Researcher: The target is antibiotic biosynthesis monooxygenase from a Chloroflexia bacterium.

Target sequence: MYVRIVRGQPQPEQAEELARRWKEYAAPRLNSAPGFRHGYLSVERTTNRVAGVTVWDNKPGEAVDQTMREFGQQVQDIIAVPPVIEDYEVLAEA

Starting nanobody, numbered sequentially along the chain: QVQLVETGGGLVQPGGSLRLSCTASGFTLSKWTTTWYRQAPGKQRELVAVIWVKGDRTNYTDSVRGRFTISRDNTKNMVYLQMNSLKPEDTAVYYCNVPFNPSWGQGTQVTVSS

Structure prediction before any mutation:
Amino acid sequence: MYVRIVRGQPQPEQAEELARRWKEYAAPRLNSAPGFRHGYLSVERTTNRVAGVTVWDNKPGEAVDQTMREFGQQVQDIIAVPPVIEDYEVLAEA
Amino acid sequence: QVQLVETGGGLVQPGGSLRLSCTASGFTLSKWTTTWYRQAPGKQRELVAVIWVKGDRTNYTDSVRGRFTISRDNTKNMVYLQMNSLKPEDTAVYYCNVPFNPSWGQGTQVTVSS
Repeated sequence: MYVRIVRGQPQPEQAEELARRWKEYAAPRLNSAPGFRHGYLSVERTTNRVAGVTVWDNKPGEAVDQTMREFGQQVQDIIAVPPVIEDYEVLAEA
Repeated sequence: QVQLVETGGGLVQPGGSLRLSCTASGFTLSKWTTTWYRQAPGKQRELVAVIWVKGDRTNYTDSVRGRFTISRDNTKNMVYLQMNSLKPEDTAVYYCNVPFNPSWGQGTQVTVSS
């Protein structure tokens, strides 16, 4: 099982718009992807930094990566810091 | 998968210059935001410079602003990082990447030492 963390930063006051576009474009495509469990798009309000956290049965493959790259194109106009992906193998679950 | 290749690193004295190059196979860099990162030993990978597709905007981390210039050559499918006035604290492995690409290239080592 893997956790994918995507960290980035929207333009000022654009976190909610980023979340709206994530729900519209990314969420339905993630929900149809094999092995997807659940996901969240979260914001740290003091810094306006965002983290997308998704949980998977197996490490996400190219089809998921391509979907997220297409999402990245849809939101380029409201991004201040480009997102970075990190994948972690789950060692323990609570 | 997008395969990124970084070149142009080396050993240089303080105050010197280097130009790094970023290419990608199977991917047209001119259509995507491209970012240079660096990672020094024992530190987290940090953003250095970004070149956006829309409006050809650029941005830089504060420690390199005015010394480094990110640019692209669409005819060669390349992105460059021109590094001037290099300092010992610029010593790192330099990587380029595009948004939502989990794969990293090997990077190119830049060492600034007398």

Modeller: Every structure and binding effect discussed here is a computed prediction, not an experimental measurement.

Researcher: The first step is K31T/F100Y. The binder's Lys31 makes a backbone hydrogen bond to target Gln73, and its Phe100 rests against target Val6, Met68, Arg69, Gly72, Pro83 and Ile85. What happens?

Modeller: Predicted affinity is about level, so the starting design remains the parent sequence. Thr31 hydrogen-bonds to target Gln73 and Gln76, while Tyr100 trades target Arg69 for Phe71. This largely nonpolar patch seems to accept a similar ring.

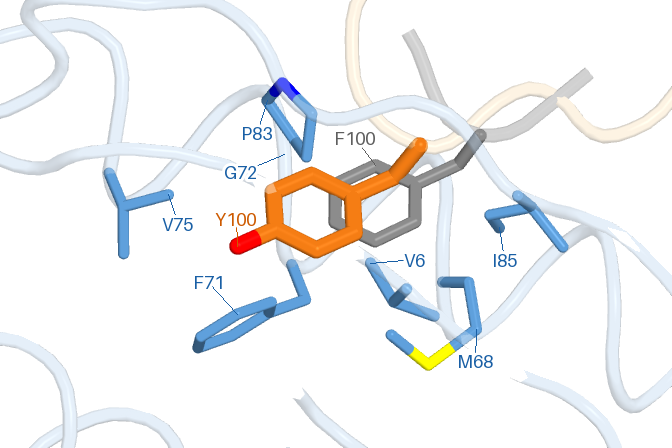
F100Y, with the old side chain gray, the new one orange, and target residues including Met68, Phe71 and Pro83 blue. The close-ups each come from a single predicted structure, whose polar contacts are dashed; the discussion ignores those that don't recur across predictions.

Researcher: What about F100M/P102Y, replacing that phenylalanine and binder Pro102, which lies against target Asp65 and Ile85?

Modeller: It is far inferior by the score, and the nanobody cannot be placed reliably. Losing both the ring and the rigid proline may deform its CDR3 loop.

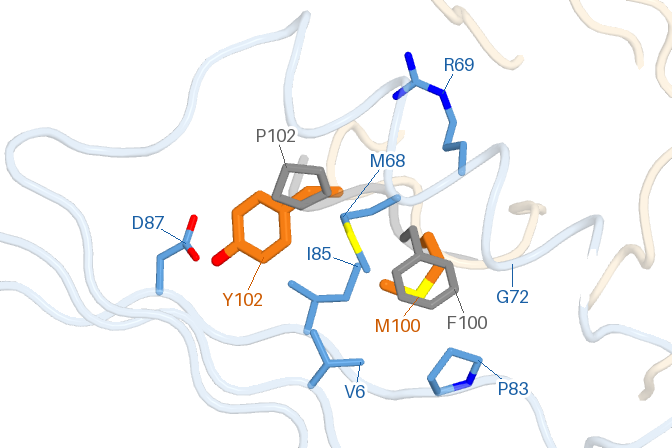
F100M/P102Y with target Met68, Arg69, Pro83 and Ile85.

Researcher: T33K/F100V pairs position 100 with Thr33 in the binder's CDR1, which hydrogen-bonds to target Gln76.

Modeller: Predicted affinity falls sharply, and no dependable binding arrangement emerges. Valine may be too short to replace the ring, or lysine too long to keep the bond.

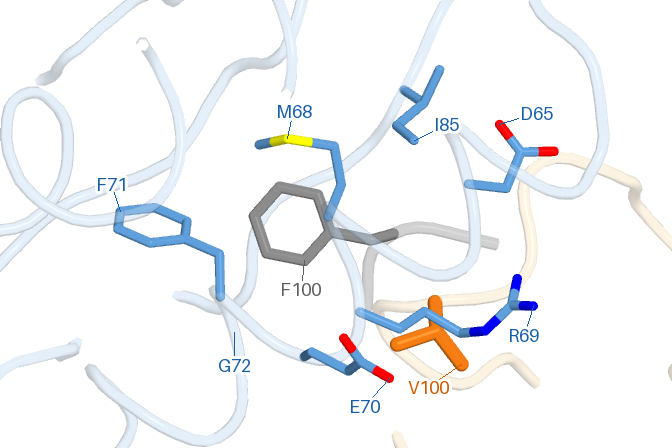
F100V overlaid on the parent sequence's pose, with target Met68, Phe71 and Gly72.

Researcher: And T35S/N101Y? Binder Thr35 only grazes target Pro82, and binder Asn101 brushes target Arg69 and Ile85.

Modeller: That variant is inferior by the score. Its placement is uncertain, so contacts cannot explain the loss.

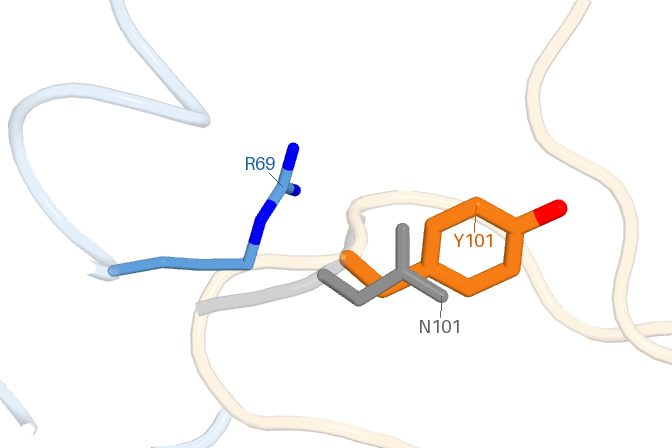
N101Y beside target Arg69.

Researcher: In K54N/P99M, the binder's CDR2 residue Lys54 has no stable partner, while its CDR3 residue Pro99 touches target Pro83.

Modeller: Predicted affinity rises, and this becomes the parent sequence. Asn54 also lacks a partner, but Met99 reaches target Gln76, Ile79, Pro82 and Pro83. Binder Asn101 gains a hydrogen bond to target Arg69, though some packing elsewhere is lost. A flexible nonpolar chain spreading across this surface plausibly helps, but neither substitution is isolated.

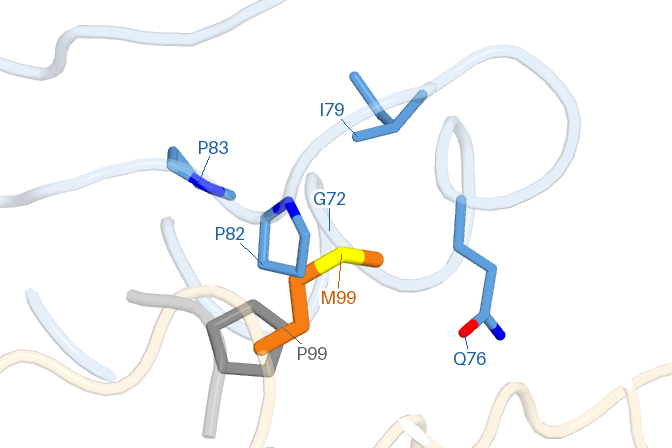
P99M with target Gln76, Ile79, Pro82 and Pro83.

Researcher: How does F100I/N101S fare? Binder Phe100 now meets target Met68, Phe71, Gly72, Val75 and Pro83, and Asn101 has that new bond.

Modeller: It is far inferior by the score. Ile100 loses target Phe71 and Val75, although its backbone bonds to target Arg69, which Ser101 merely touches. Both replacements may be too short.

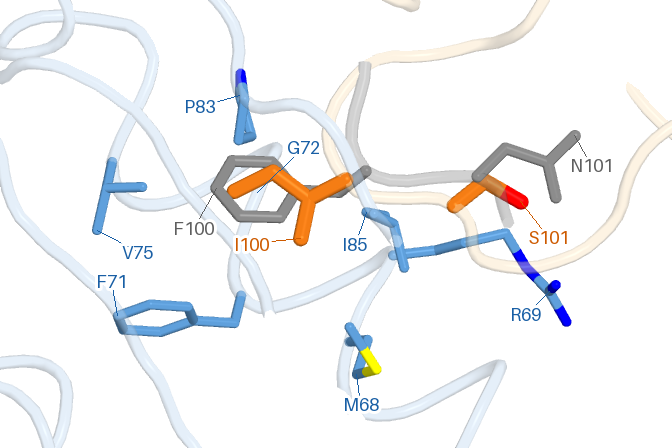
F100I/N101S with target Arg69, Phe71 and Val75.

Researcher: W32S replaces a CDR1 tryptophan that leans on target Arg69 and Gln73.

Modeller: The result is superior by the score and is carried forward. Ser32 only skims target Gln76, but binder Lys31 moves its backbone bond from target Gln73 to Gln76, and binder Met99 and Phe100 gain target Gly72 and Val6, respectively. Removing bulk may let the neighbouring residues settle better, so a residue that makes contacts can still be a hindrance.

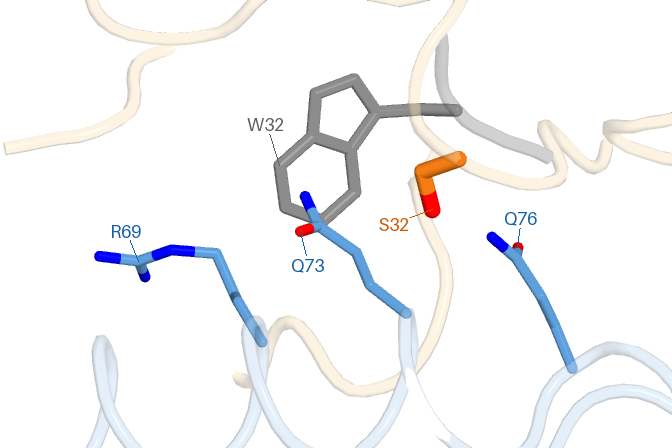
W32S with target Arg69, Gln73 and Gln76.

Researcher: What of T33W/N101Y? These binder residues hydrogen-bond to target Gln76 and Arg69, respectively.

Modeller: Predicted affinity falls steeply. Both bonding roles disappear, and Trp33 covers target Gln76, Ile79, Pro82 and Pro83, while binder Met99 loses Ile79 and Pro83. The tryptophan seems to compete for surface the methionine already fills.

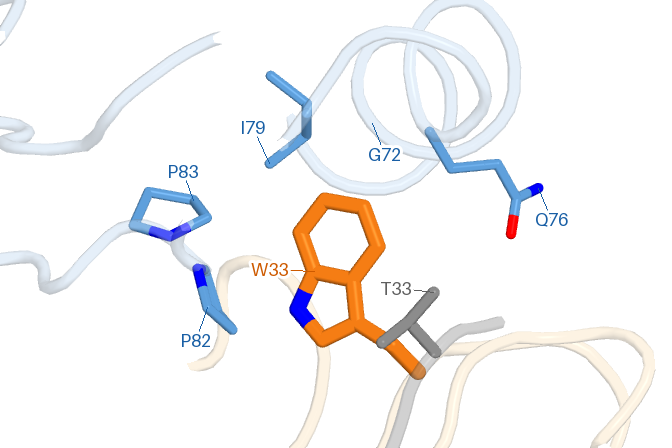
T33W with target Gln76, Ile79 and Pro83.

Researcher: L29I/T35L changes two CDR1 residues. Leu29 has no lasting target contact, and Thr35 scarcely reaches target Pro82.

Modeller: Predicted affinity rises, and both substitutions join the parent sequence. Ile29 stays off the interface, whereas Leu35 settles against target Pro82 as binder Val50 loses it. Binder Phe100 also gains target Ile79. Leucine probably suits the nonpolar proline ring, although Ile29 could contribute indirectly.

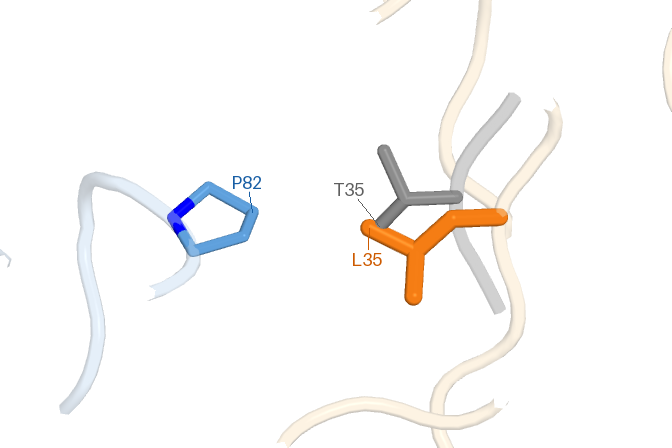
T35L beside target Pro82.

Researcher: L35Y/F100W enlarges that leucine along with binder Phe100, which touches target Met68, Phe71, Gly72, Val75, Ile79 and Pro83.

Modeller: By the score, it is far inferior. Tyr35 keeps target Pro82, but binder Trp52 and Met99 lose it. Trp100 exchanges target Val75 and Ile79 for Val6 and Ile85. The larger rings may disturb the surrounding fit.

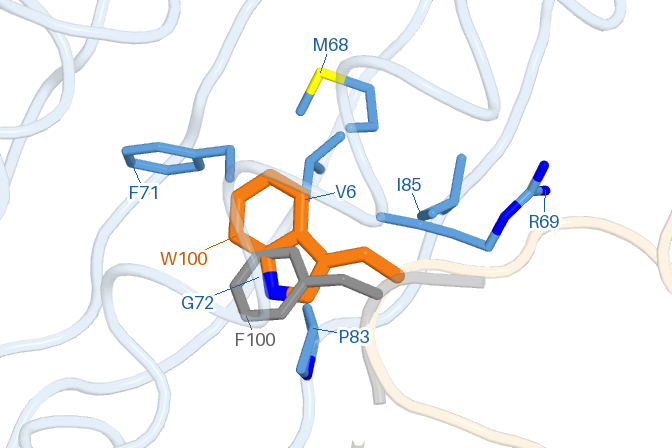
F100W with target Val6, Met68, Phe71 and Ile85.

Researcher: What does S103H do, where the binder's CDR3 serine lightly touches target Arg69?

Modeller: Predicted affinity falls. His103 contacts and hydrogen-bonds to target Asp65, while binder Phe100 loses target Ile79. The new bond may not repay the cost of stripping water from an acid and shifting the loop.

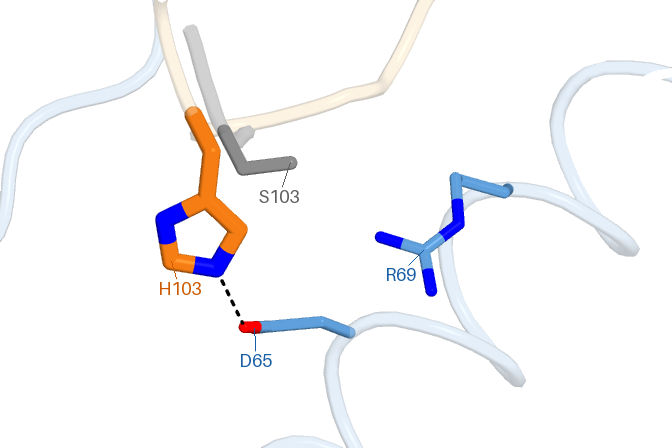
S103H with target Asp65 and Arg69.

Researcher: In W52N/N101D, the binder's CDR2 tryptophan covers target Ile79, Ala80 and Pro82, and its Asn101 bonds to target Arg69.

Modeller: This step is far inferior by the score. Asp101 forms a salt bridge with Arg69 but sits near the target's negatively charged Asp65, and Asn52 only grazes target Gln76. Repulsion, lost packing or both could outweigh the bridge.

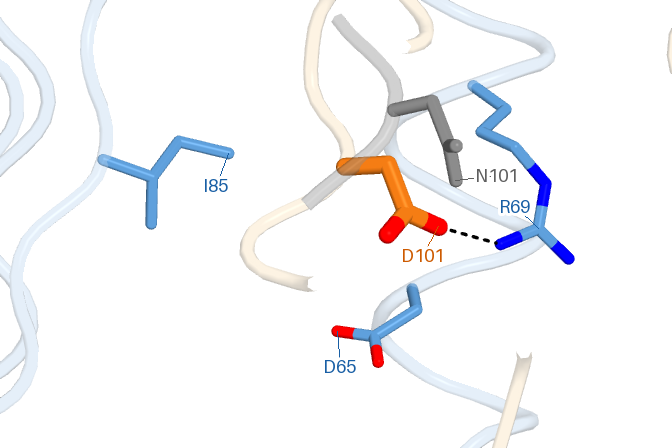
N101D with target Asp65, Arg69 and Ile85.

Researcher: W52N/M99F replaces the same tryptophan plus binder Met99, which spans target Gln76, Ile79, Pro82 and Pro83.

Modeller: Predicted affinity falls a long way. Phe99 keeps the methionine's partners, while Asn52 has no stable contact. Both losses involving W52N point toward the missing tryptophan, though neither isolates it.

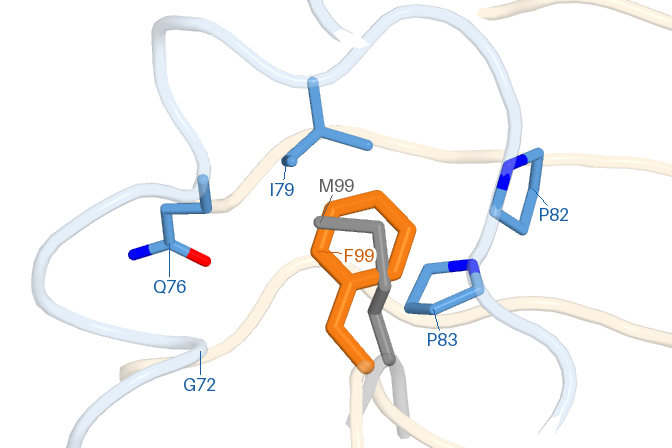
M99F with target Gln76, Ile79, Pro82 and Pro83.

Researcher: And S32L/P102V? Binder Ser32 brushes target Gln73 and Gln76, and binder Pro102 sits against target Arg4, Asp65, Met68 and Ile85.

Modeller: It is inferior by the score. Leu32 rests on target Gln73, while Val102 loses target Arg4 and Met68. Renewed bulk at 32 or the loss of proline's shape could be responsible.

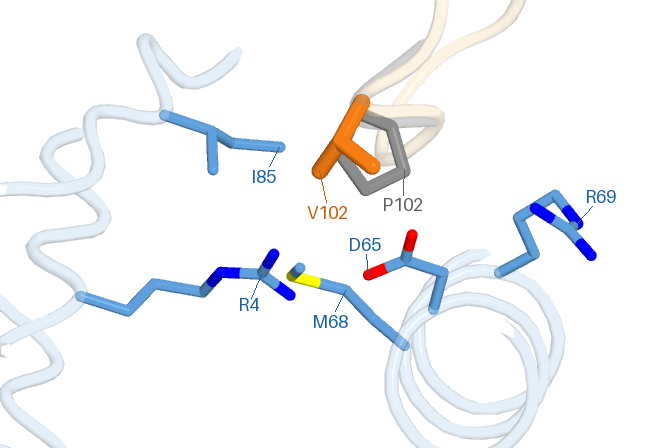
P102V with target Arg4, Asp65, Met68 and Ile85.

Researcher: K31R/F100W alters binder Lys31, backbone-bonded to target Gln76, and binder Phe100, on the patch around target Phe71 and Ile79.

Modeller: Predicted affinity falls sharply. Arg31 loses the bond, and Trp100 gains target Val6 and Arg69 but again loses Ile79. Tryptophan may be oversized here, although arginine could share the blame.

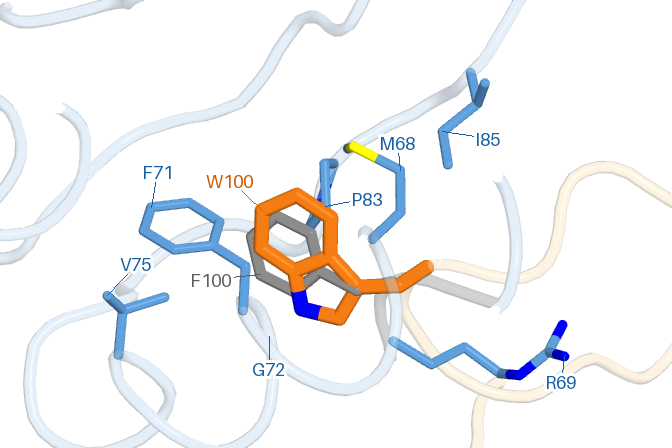
F100W with target Met68, Arg69, Phe71 and Val75.

Researcher: What about S103A, at the binder serine that skims target Arg69?

Modeller: It is comparable by the score, so the parent sequence stays. Ala103 makes no persistent contact, which suggests the serine hydroxyl adds little.

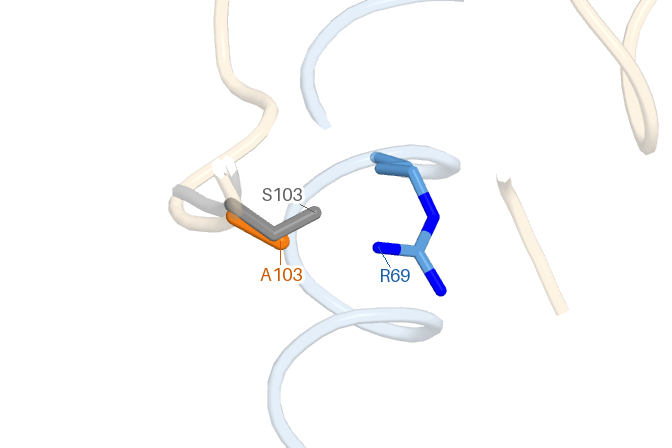
S103A with target Arg69.

Researcher: F100V alone replaces the binder ring lying between the target's Met68 to Val75 helical stretch and its Ile79 and Pro83.

Modeller: It is far inferior by the score. Val100 retains target Met68, Gly72 and Pro83 but loses Phe71, Val75 and Ile79. Being nonpolar is apparently not enough without the ring's reach.

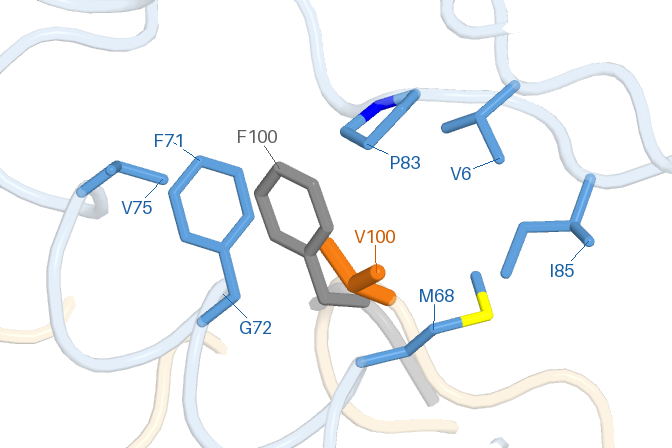
F100V with target Met68, Phe71, Val75 and Pro83.

Researcher: How about S32D/L35R? Binder Ser32 lightly meets target Gln73 and Gln76, and binder Leu35 rests on target Pro82.

Modeller: Predicted affinity falls steeply, with no trustworthy placement of the nanobody. Burying either charge could be costly, particularly against a nonpolar proline.

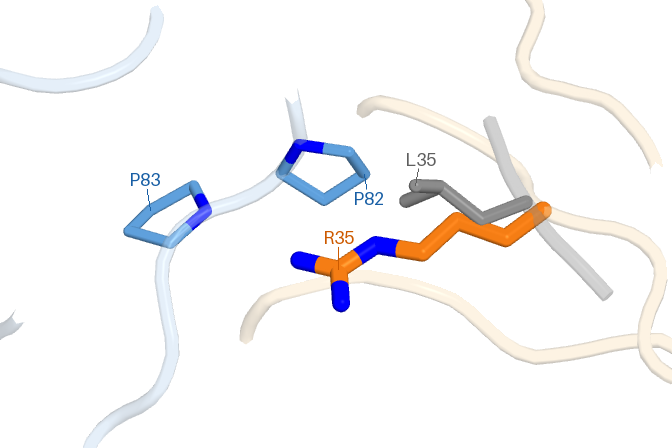
L35R with target Pro82 and Pro83.

Researcher: And K31T alone, at the binder lysine whose backbone bonds to target Gln76?

Modeller: Predicted affinity is essentially unchanged, and the parent sequence keeps lysine. Thr31 makes the same backbone bond, which probably explains the tolerance.

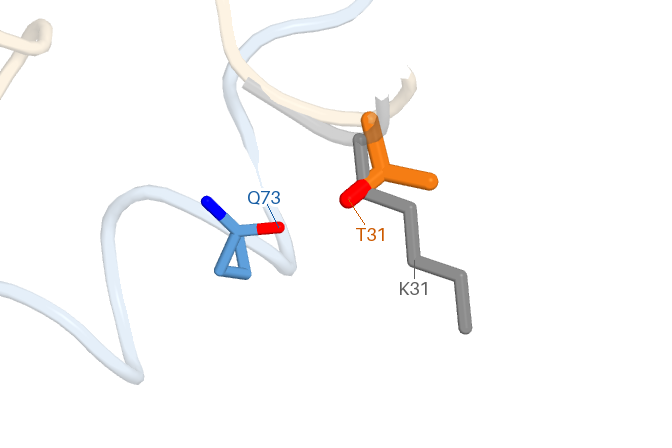
K31T with target Gln73.

Researcher: Which design is best overall?

Modeller: The one carrying L29I/W32S/T35L/K54N/P99M. It is far superior to the start by the score, and its interface is predicted with confidence.

Final sequence: QVQLVETGGGLVQPGGSLRLSCTASGFTISKSTTLWYRQAPGKQRELVAVIWVNGDRTNYTDSVRGRFTISRDNTKNMVYLQMNSLKPEDTAVYYCNVMFNPSWGQGTQVTVSS

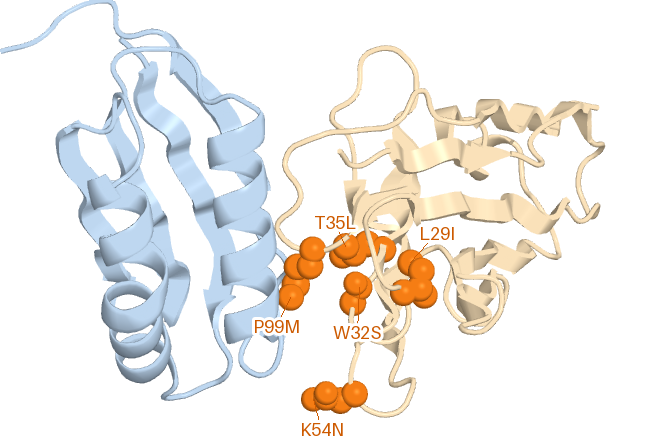
The final complex, with the target pale blue, the binder pale orange, and side chains that differ from the start as orange spheres.

Researcher: What does this target want from a binder?

Modeller: The predictions favor a phenylalanine-sized ring at binder position 100, against target Met68, Phe71, Gly72, Val75, Ile79 and Pro83, and tyrosine appears tolerated. Nearby, they favor nonpolar cover around target Pro82 from binder Met99, Trp52 and Leu35, with binder Pro102 against target Arg4, Met68 and Ile85.

They also favor neutral hydrogen-bonding groups, namely binder Thr33 and the backbone of position 31 for target Gln76, and binder Asn101 for target Arg69. Small residues do best at binder positions 32 and 103.

They disfavor valine at 100 and histidine at 103. Less certainly, because these substitutions come in pairs, they argue against other aliphatic residues or tryptophan at 100, shrinking Trp52, bulk at 33 or 101, and charge at 32, 35 or 101. An added contact tends not to raise predicted affinity when it comes at the expense of the central nonpolar fit.